# Fitting a minibinder to TsaE

The target was TsaE, a tRNA threonylcarbamoyladenosine biosynthesis protein from the Patescibacteria group, possibly one domain of it: MKHLNKNIKQTQKIAGEIAKKLKGGEVIALSGELGAGKTVFVKSLAKSLGVKKNVNSPTFVLMKIYQTKNPKSNIKRLCHIDAYRIENFQDLLNIGVLEFLGQKNTTCAIEWAEKIKKILPKNRIEINLKTGKKENRRDVFINFLK

The starting design was a helical minibinder of 64 residues: MSLEEFKKNPAARKAEFKRVLEELGEGEKLSELDLENMDDDEARATYYGLQWLKRKLRRRLRRQ

The predicted pose of the binder on its target:
Amino acid sequence: MKHLNKNIKQTQKIAGEIAKKLKGGEVIALSGELGAGKTVFVKSLAKSLGVKKNVNSPTFVLMKIYQTKNPKSNIKRLCHIDAYRIENFQDLLNIGVLEFLGQKNTTCAIEWAEKIKKILPKNRIEINLKTGKKENRRDVFINFLK
Amino acid sequence: MSLEEFKKNPAARKAEFKRVLEELGEGEKLSELDLENMDDDEARATYYGLQWLKRKLRRRLRRQ
Repeated sequence: MKHLNKNIKQTQKIAGEIAKKLKGGEVIALSGELGAGKTVFVKSLAKSLGVKKNVNSPTFVLMKIYQTKNPKSNIKRLCHIDAYRIENFQDLLNIGVLEFLGQKNTTCAIEWAEKIKKILPKNRIEINLKTGKKENRRDVFINFLK
Repeated sequence: MSLEEFKKNPAARKAEFKRVLEELGEGEKLSELDLENMDDDEARATYYGLQWLKRKLRRRLRRQ
């Protein structure tokens, strides 16, 4: 699935639509250059999942866990990971990322996921965000891998 | 600092993050962390992030 030349509001809408399809245990692998909207996507995803806390990129703590507040959903946690600052994927193993990846009650959203491809499950949702030709426009590429 | 102390004591975890971030030259980043109200999962993840920062600091100091 591909969404070309979309504004930031459309990126937010796409995140909400994906959230509605989630059943728990998903890994959402985000890639794209700095400023391409990865964190905007995760903020909108989190809101749609019922996270009440303000969601921002984990940056230098690498991983943040949020409770979802939607009693009708099997998804009880959002695991937000930012791999930008890691030196290798071992850094994430050492902070226990495997405790959260693939858990039925958890959705994981990973920024800069290409840096840790070796530990990603094959069954994942890949989202590539690229800046479009126009200012404030994004191309969104979505691939459901098995 | 132990994981149990980290979980129980917001002031202590803020002080430890402040010390480590300042030694890394990133002290202004402390304001980006909400360290007051953490459940067990959030606290555990954040604690291991602190341990990662401490390892990063140790590596930098050994190169000097």

The site on the target combined a hydrophobic stretch, F60, V61, L62 and M63, with the nearby I65 and helical I95. Around these lay charged groups: K53, K64, R77 and R85 were positive, and E87, D91 and E99 negative. The binder approached mainly with helices 3 and 4 and the loop between them.

None of these binders was made or assayed; all structures and binding effects were computed. Each step mutated the running best and was compared with it.

## 1. E42D/L53D

E42D/L53D was predicted to be severely damaging, leaving no reliable bound structure. On binder helix 4, E42 had formed a salt bridge with target K53, and L53 had rested against target F60. Aspartate shortened the first side chain and put a charge beside an aromatic ring at the second. Either could have been costly, and the starting design was retained.

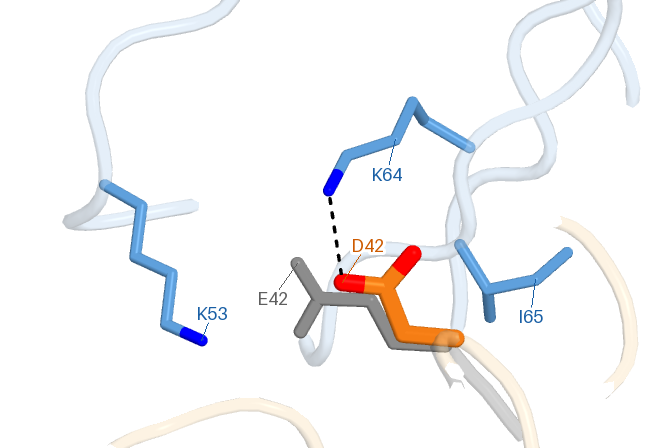
Binder mutation E42D near target K53, K64 and I65, with the old side chain gray, the new one orange and target residues blue. Dashes in these pictures mark polar contacts in a single prediction; the text counts only contacts that most of the models share.

## 2. E32Q/Y48R

With E32Q/Y48R, predicted binding was stronger, and the pair became the running best. On helix 4, R48 kept the tyrosine's contact with target I95 and added a salt bridge to target E99. Arginine's hydrocarbon stem and charged tip plausibly suited these neighbors. On helix 3, Q32 left target F60 and only grazed N56 and T59, while binder E36 gained a backbone hydrogen bond with target K53. The mutations' separate contributions were unresolved.

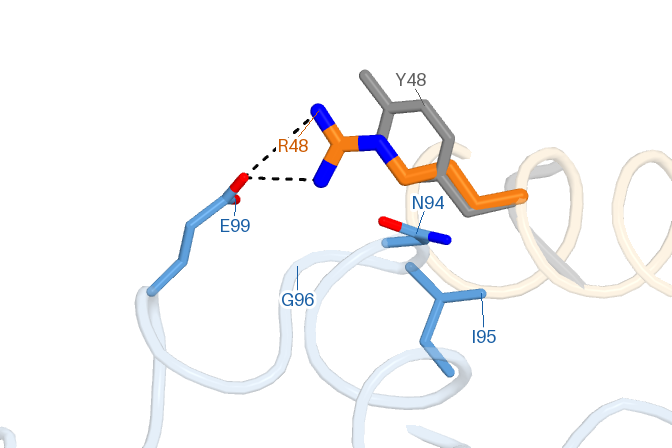
Y48R beside target N94, I95, G96 and E99.

## 3. K29L/A45L/K56I

K29L/A45L/K56I was predicted to impair binding and was set aside. L29 still met target F60, L45 reached target M63, I65 and F100, and I56 lay against target E87. Removing the lysines also relieved like-charge crowding at target R85, although binder E36 lost its hydrogen bond. These mostly favorable-looking contacts did not explain the decline.

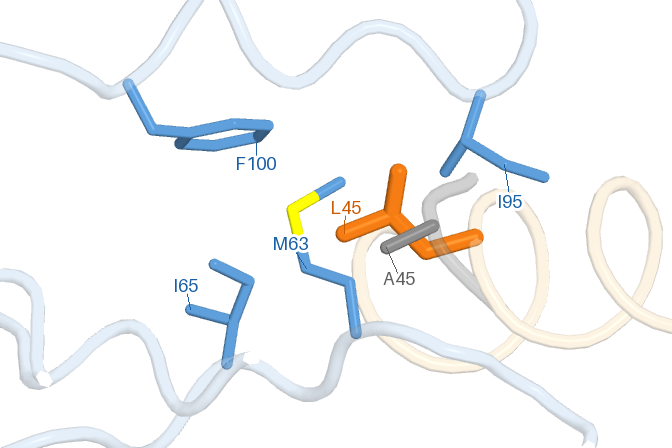
A45L among target M63, I65, I95 and F100.

## 4. L33V/K56R

L33V/K56R was predicted to be tolerated, without displacing the running best. In the binder loop, the shorter V33 kept target F60 but exchanged V61 for K64. R56, like the lysine before it, remained near the positive target R85. Binder R44 lost its salt bridge to target E99 and binder E36 its hydrogen bond, at no evident net cost.

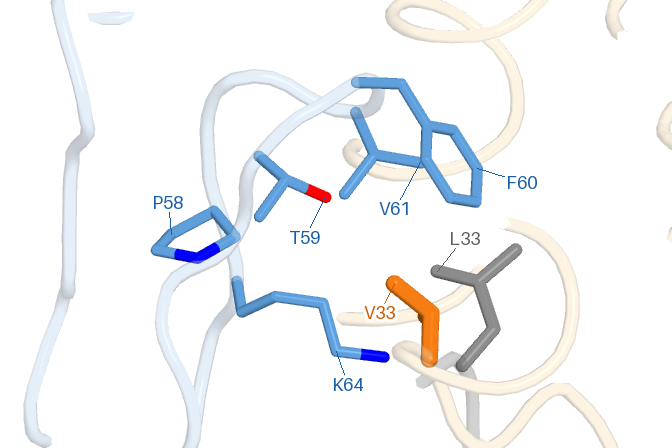
L33V beside target P58, T59, F60, V61 and K64.

## 5. N37M/G49Q

After N37M/G49Q, the modelled interaction got much weaker, and the pair was dropped. Loop residue 37 gave up its backbone hydrogen bond with target K53. On helix 4, Q49 touched target M63 and I95 and hydrogen-bonded to the M63 backbone, but binder F17 lost target V61 and binder W52 lost target R85. A long side chain in place of glycine may have pushed these neighbors away.

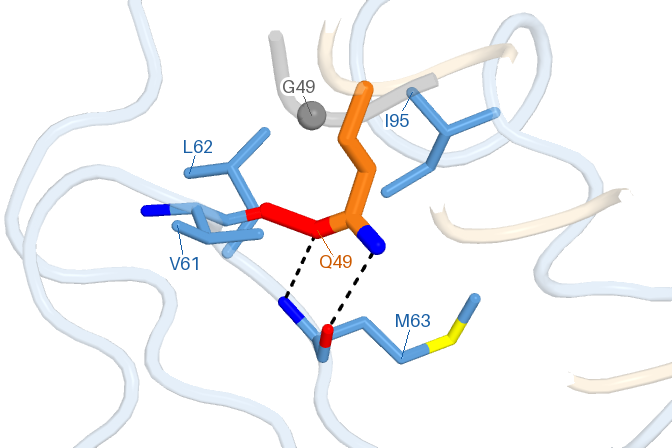
G49Q near target V61, L62, M63 and I95.

## 6. D39H/R48S

D39H/R48S left predicted binding about the same and was not adopted. In the loop, H39 stayed against target Q67 without the aspartate's hydrogen bond. S48 still touched target I95 but made no salt bridge with E99. That bridge therefore seemed dispensable here, unless the histidine compensated for it.

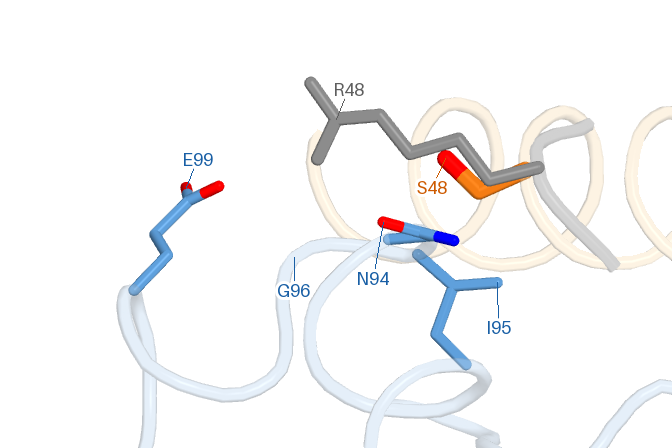
R48S beside target N94, I95, G96 and E99.

## 7. R48Y/W52Y

R48Y/W52Y was predicted to be neutral, so the running best stood. Y48 spread over target M63, G96, V97 and F100 and hydrogen-bonded to E99. Y52 lost the tryptophan's contacts with target F60 and R85 and its hydrogen bond to D91, gaining contact with I86 and a bond to the E87 backbone. Binder L53 also left target F60. Gains at one position may have offset losses at the other.

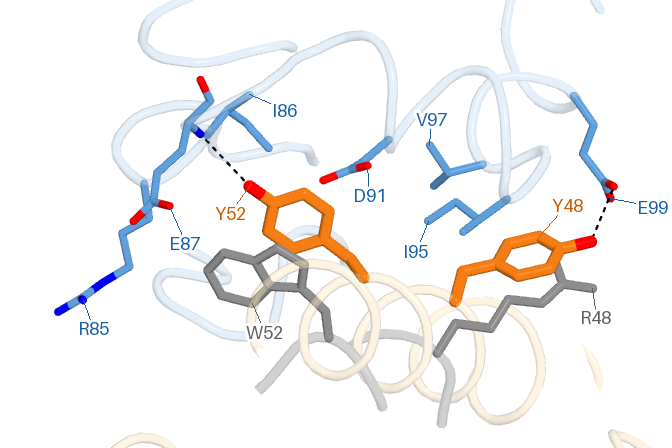
W52Y and R48Y with target R85, I86, E87, D91, I95, V97 and E99.

## 8. G27A/E42Y/K56R

G27A/E42Y/K56R was predicted to be advantageous, and all three mutations were carried forward. Y42 traded a salt bridge with target K53 for packing against K53, K64 and Y66, plausibly because a ring can lie along lysine stems. Binder D34 took over the pairing with K53. A27 made no lasting target contact, though alanine may have steadied helix 3, and R56 stayed near target R85. Tyrosine made the clearest local change but was not tested alone.

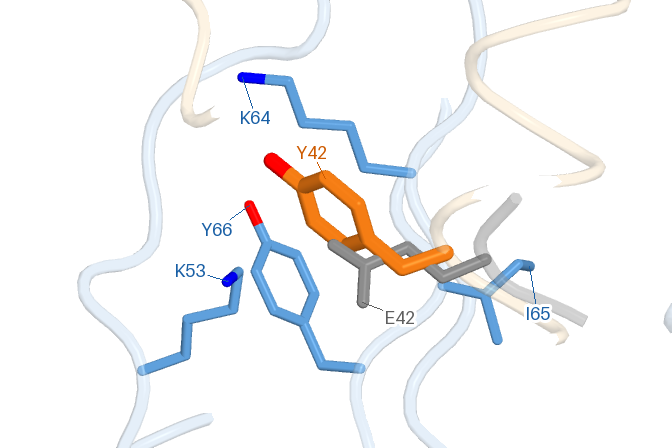
E42Y beside target K53, K64, I65 and Y66.

## 9. F17H/R48K

With F17H/R48K, predicted binding was far weaker, and neither was kept. On helix 2, F17 had covered target F60 and V61, whereas the more polar histidine held no stable contact. K48 touched target I95 but lost arginine's hydrogen bond to that backbone and its salt bridge to E99. Binder W52 also left target F60. Since serine had been tolerated at 48 in another background, uncovering the hydrophobic patch may have mattered more.

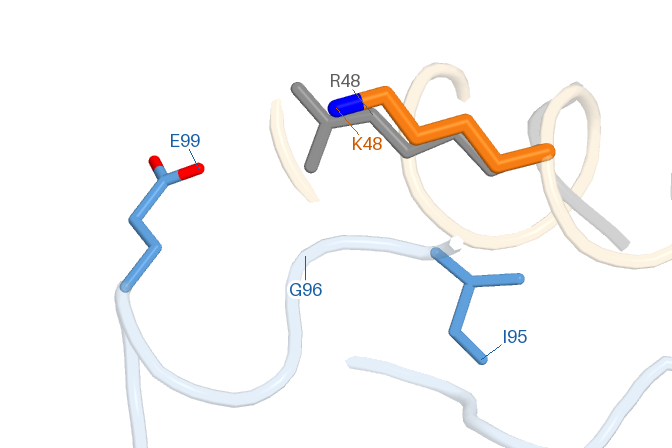
R48K beside target I95, G96 and E99.

## 10. A45I/R48T

A45I/R48T was predicted to impair binding severely; no dependable complex emerged, and the pair was discarded. Binder A45 had sat against target M63, and R48 had engaged target I95 and E99. Both replacements branch near the backbone, which helices accommodate less readily. Together with the earlier leucine variant, this hinted that position 45 disliked bulk, though neither variant isolated it.

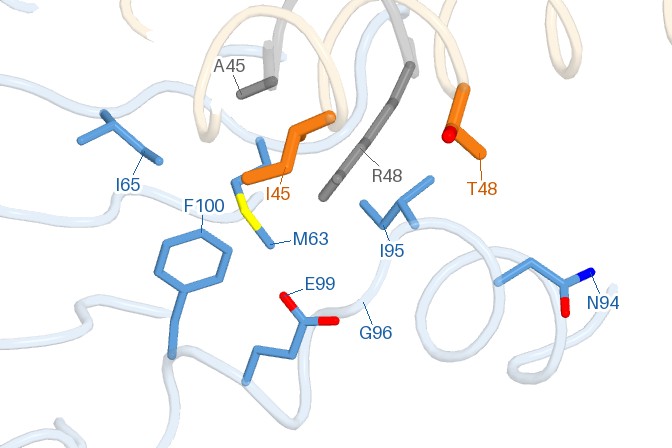
A45I and R48T with target M63, I65, N94, I95, G96, E99 and F100.

## 11. Y42D/R44E/G49E

Y42D/R44E/G49E was predicted to be highly damaging and was abandoned, with no trustworthy placement on the target. The mutations removed the ring lying against target K53, K64 and Y66, and turned the binder's R44, a partner of target E99, into a like charge. They also put a carboxylate where glycine had skimmed target F60, V61 and I95. Lost packing, repulsion and charge burial could all have contributed.

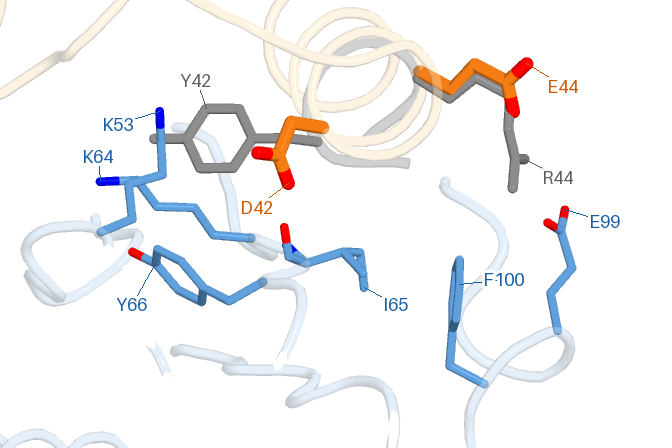
Y42D and R44E, laid onto the earlier design's pose, with target K53, K64, I65, Y66, E99 and F100.

## 12. D34F/N37Q

D34F/N37Q made the modelled interaction far weaker, leaving the binding mode uncertain, and was rejected. In the binder loop, D34 had formed a salt bridge with target K53, which N37 only brushed. Phenylalanine could not replace that charge. Both variants that replaced N37 fared badly, however, so a change in loop shape was also possible.

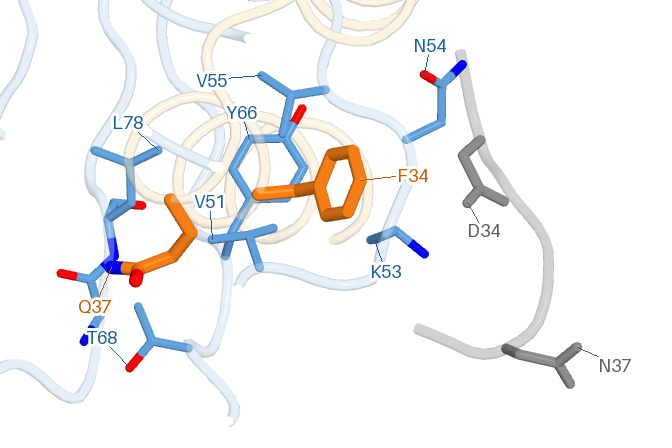
D34F and N37Q, laid onto the earlier design's pose, with nearby target residues including K53, N54, V55 and Y66.

## 13. D41L/W52F

D41L/W52F was predicted to weaken binding greatly, gave no credible bound arrangement and was not retained. Binder D41 had touched target I65 and paired with R77. Binder W52 had contacted target F60, L62 and R85 while hydrogen-bonding to D91. Leucine lacks the charge and phenylalanine the ring NH, so polar anchors at both ends of this stretch of helix 4 were presumably lost together.

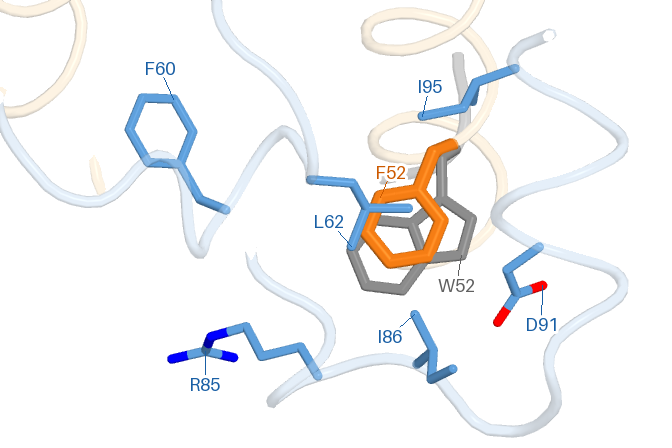
W52F among target F60, L62, R85, I86, D91 and I95.

## 14. E26Y/R56W

E26Y/R56W was predicted to be tolerated, and the running best was unchanged. Both new rings settled against target F60. Binder positions 29 and 56 no longer set positive charges near target R85, and binder R63 gained a salt bridge with target E87. The contacts did not reveal why these apparent gains brought no benefit.

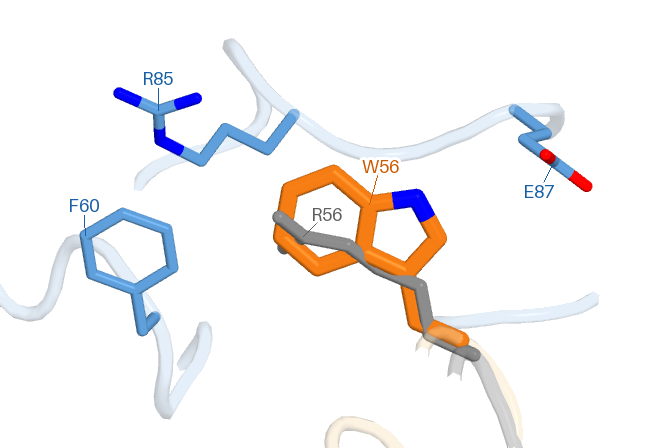
R56W near target F60, R85 and E87.

## 15. L33F/R48Y

For L33F/R48Y, predicted binding was much weaker, and the pair went no further. F33 kept target V61 but shifted from F60 to K64, while binder L21 lost target F60 and binder Y42 lost target K64. Y48 touched target I95 without arginine's polar bonds or the broad packing of step 7. Valine had been tolerated at 33, suggesting that the larger ring disturbed its neighbors, although Y48 could have shared the blame.

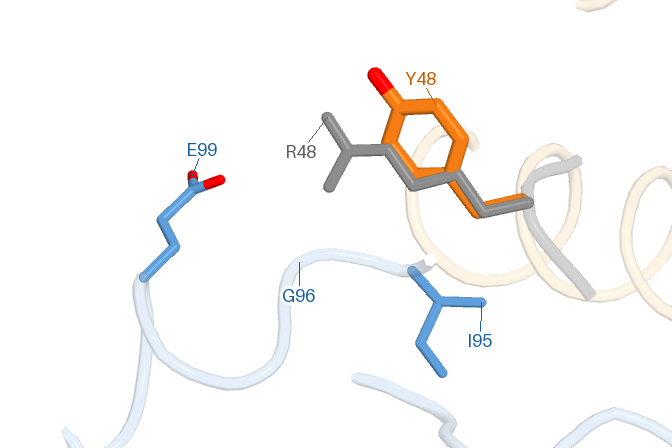
R48Y beside target I95, G96 and E99.

## 16. A11S/W52Y

A11S/W52Y was predicted to impair binding and was left behind. Position 11, on helix 2, had no persistent target contact in either form. Y52 kept target L62 and D91 but lost F60, R85 and the hydrogen bond to D91; binder R59 also lost its salt bridge to target E87. Tyrosine thus seemed an incomplete substitute for tryptophan, perhaps masked in step 7 by the accompanying mutation.

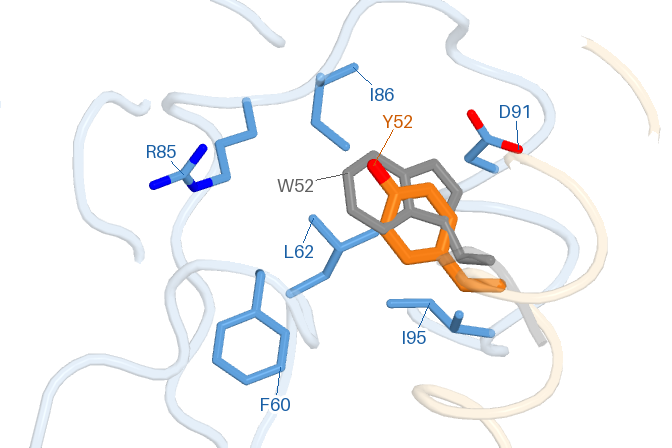
W52Y among target F60, L62, R85, I86, D91 and I95.

## 17. D39N/Y42R

With D39N/Y42R, the modelled interaction got much weaker, so the running best remained. N39 only grazed target Q67. R42 gave up the tyrosine's packing on target K53, K64 and Y66 and brought a positive charge close to K53, while binder A45 left target M63. Since histidine had been tolerated at 39, lost packing and repulsion at 42 were the likelier causes.

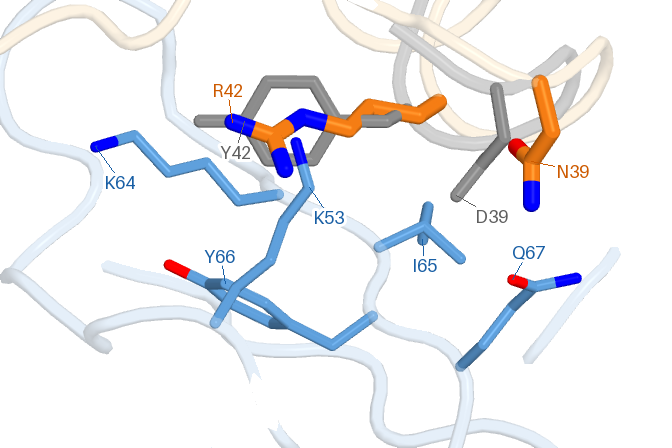
Y42R and D39N with target K53, K64, I65, Y66 and Q67.

## 18. K29E/T46I

K29E/T46I was predicted to improve binding and became the running best. On helix 3, E29 kept contact with target F60, hydrogen-bonded to T59 and removed a like charge near R85. On helix 4, I46 reached target V61 and K64, where threonine had made no sustained contact. Binder Q32 also gained a backbone hydrogen bond with target N56. Better charge matching and added hydrophobic contact may both have helped.

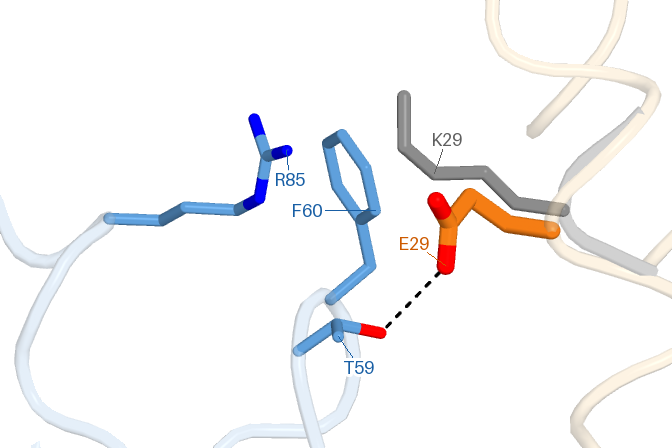
K29E beside target T59, F60 and R85.

## The resulting design

The best design overall carried G27A/K29E/E32Q/E42Y/T46I/Y48R/K56R: MSLEEFKKNPAARKAEFKRVLEELGEAEELSQLDLENMDDDYARAIYRGLQWLKRRLRRRLRRQ

Its predicted binding was far stronger than that of the start, and its interface was modelled with confidence.

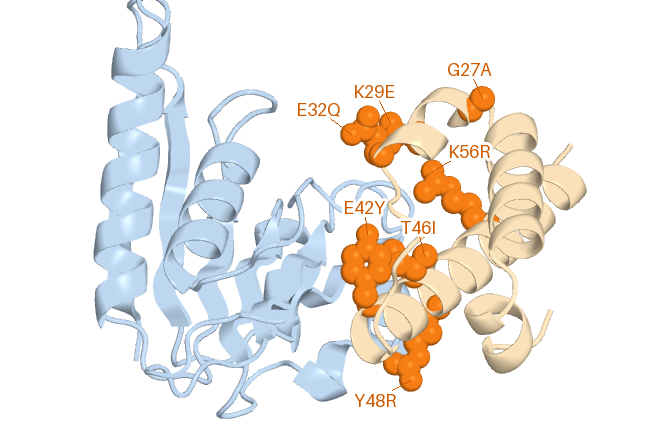
The whole final complex, with the target pale blue, the binder pale orange and side chains that differ from the start as orange spheres.

## What the target wanted

The predictions favored hydrophobic cover for target F60 and V61, supplied by binder F17, L33, I46 and L53. They favored tryptophan at binder position 52, against target L62 and R85 and bonded to D91, and tyrosine at 42, across target K53, K64 and Y66. Arginine at 48 suited target I95 and E99, although serine and tyrosine were tolerated in some combinations.

Around this core, the favored binder matched the target's polar groups: D34 with target K53, D41 with target R77, R59 with target E87, and E29 and Q32 with target T59 and N56, respectively.

The predictions argued against enlarging binder positions 45 and 49, placing a large ring at 33, putting arginine or aspartate at 42, and making 17 or 53 polar. Replacing D34, N37 or D41 also accompanied large predicted losses. Because mutations always came in groups, these preferences remained inferences, and extra contacts alone did not ensure stronger predicted binding.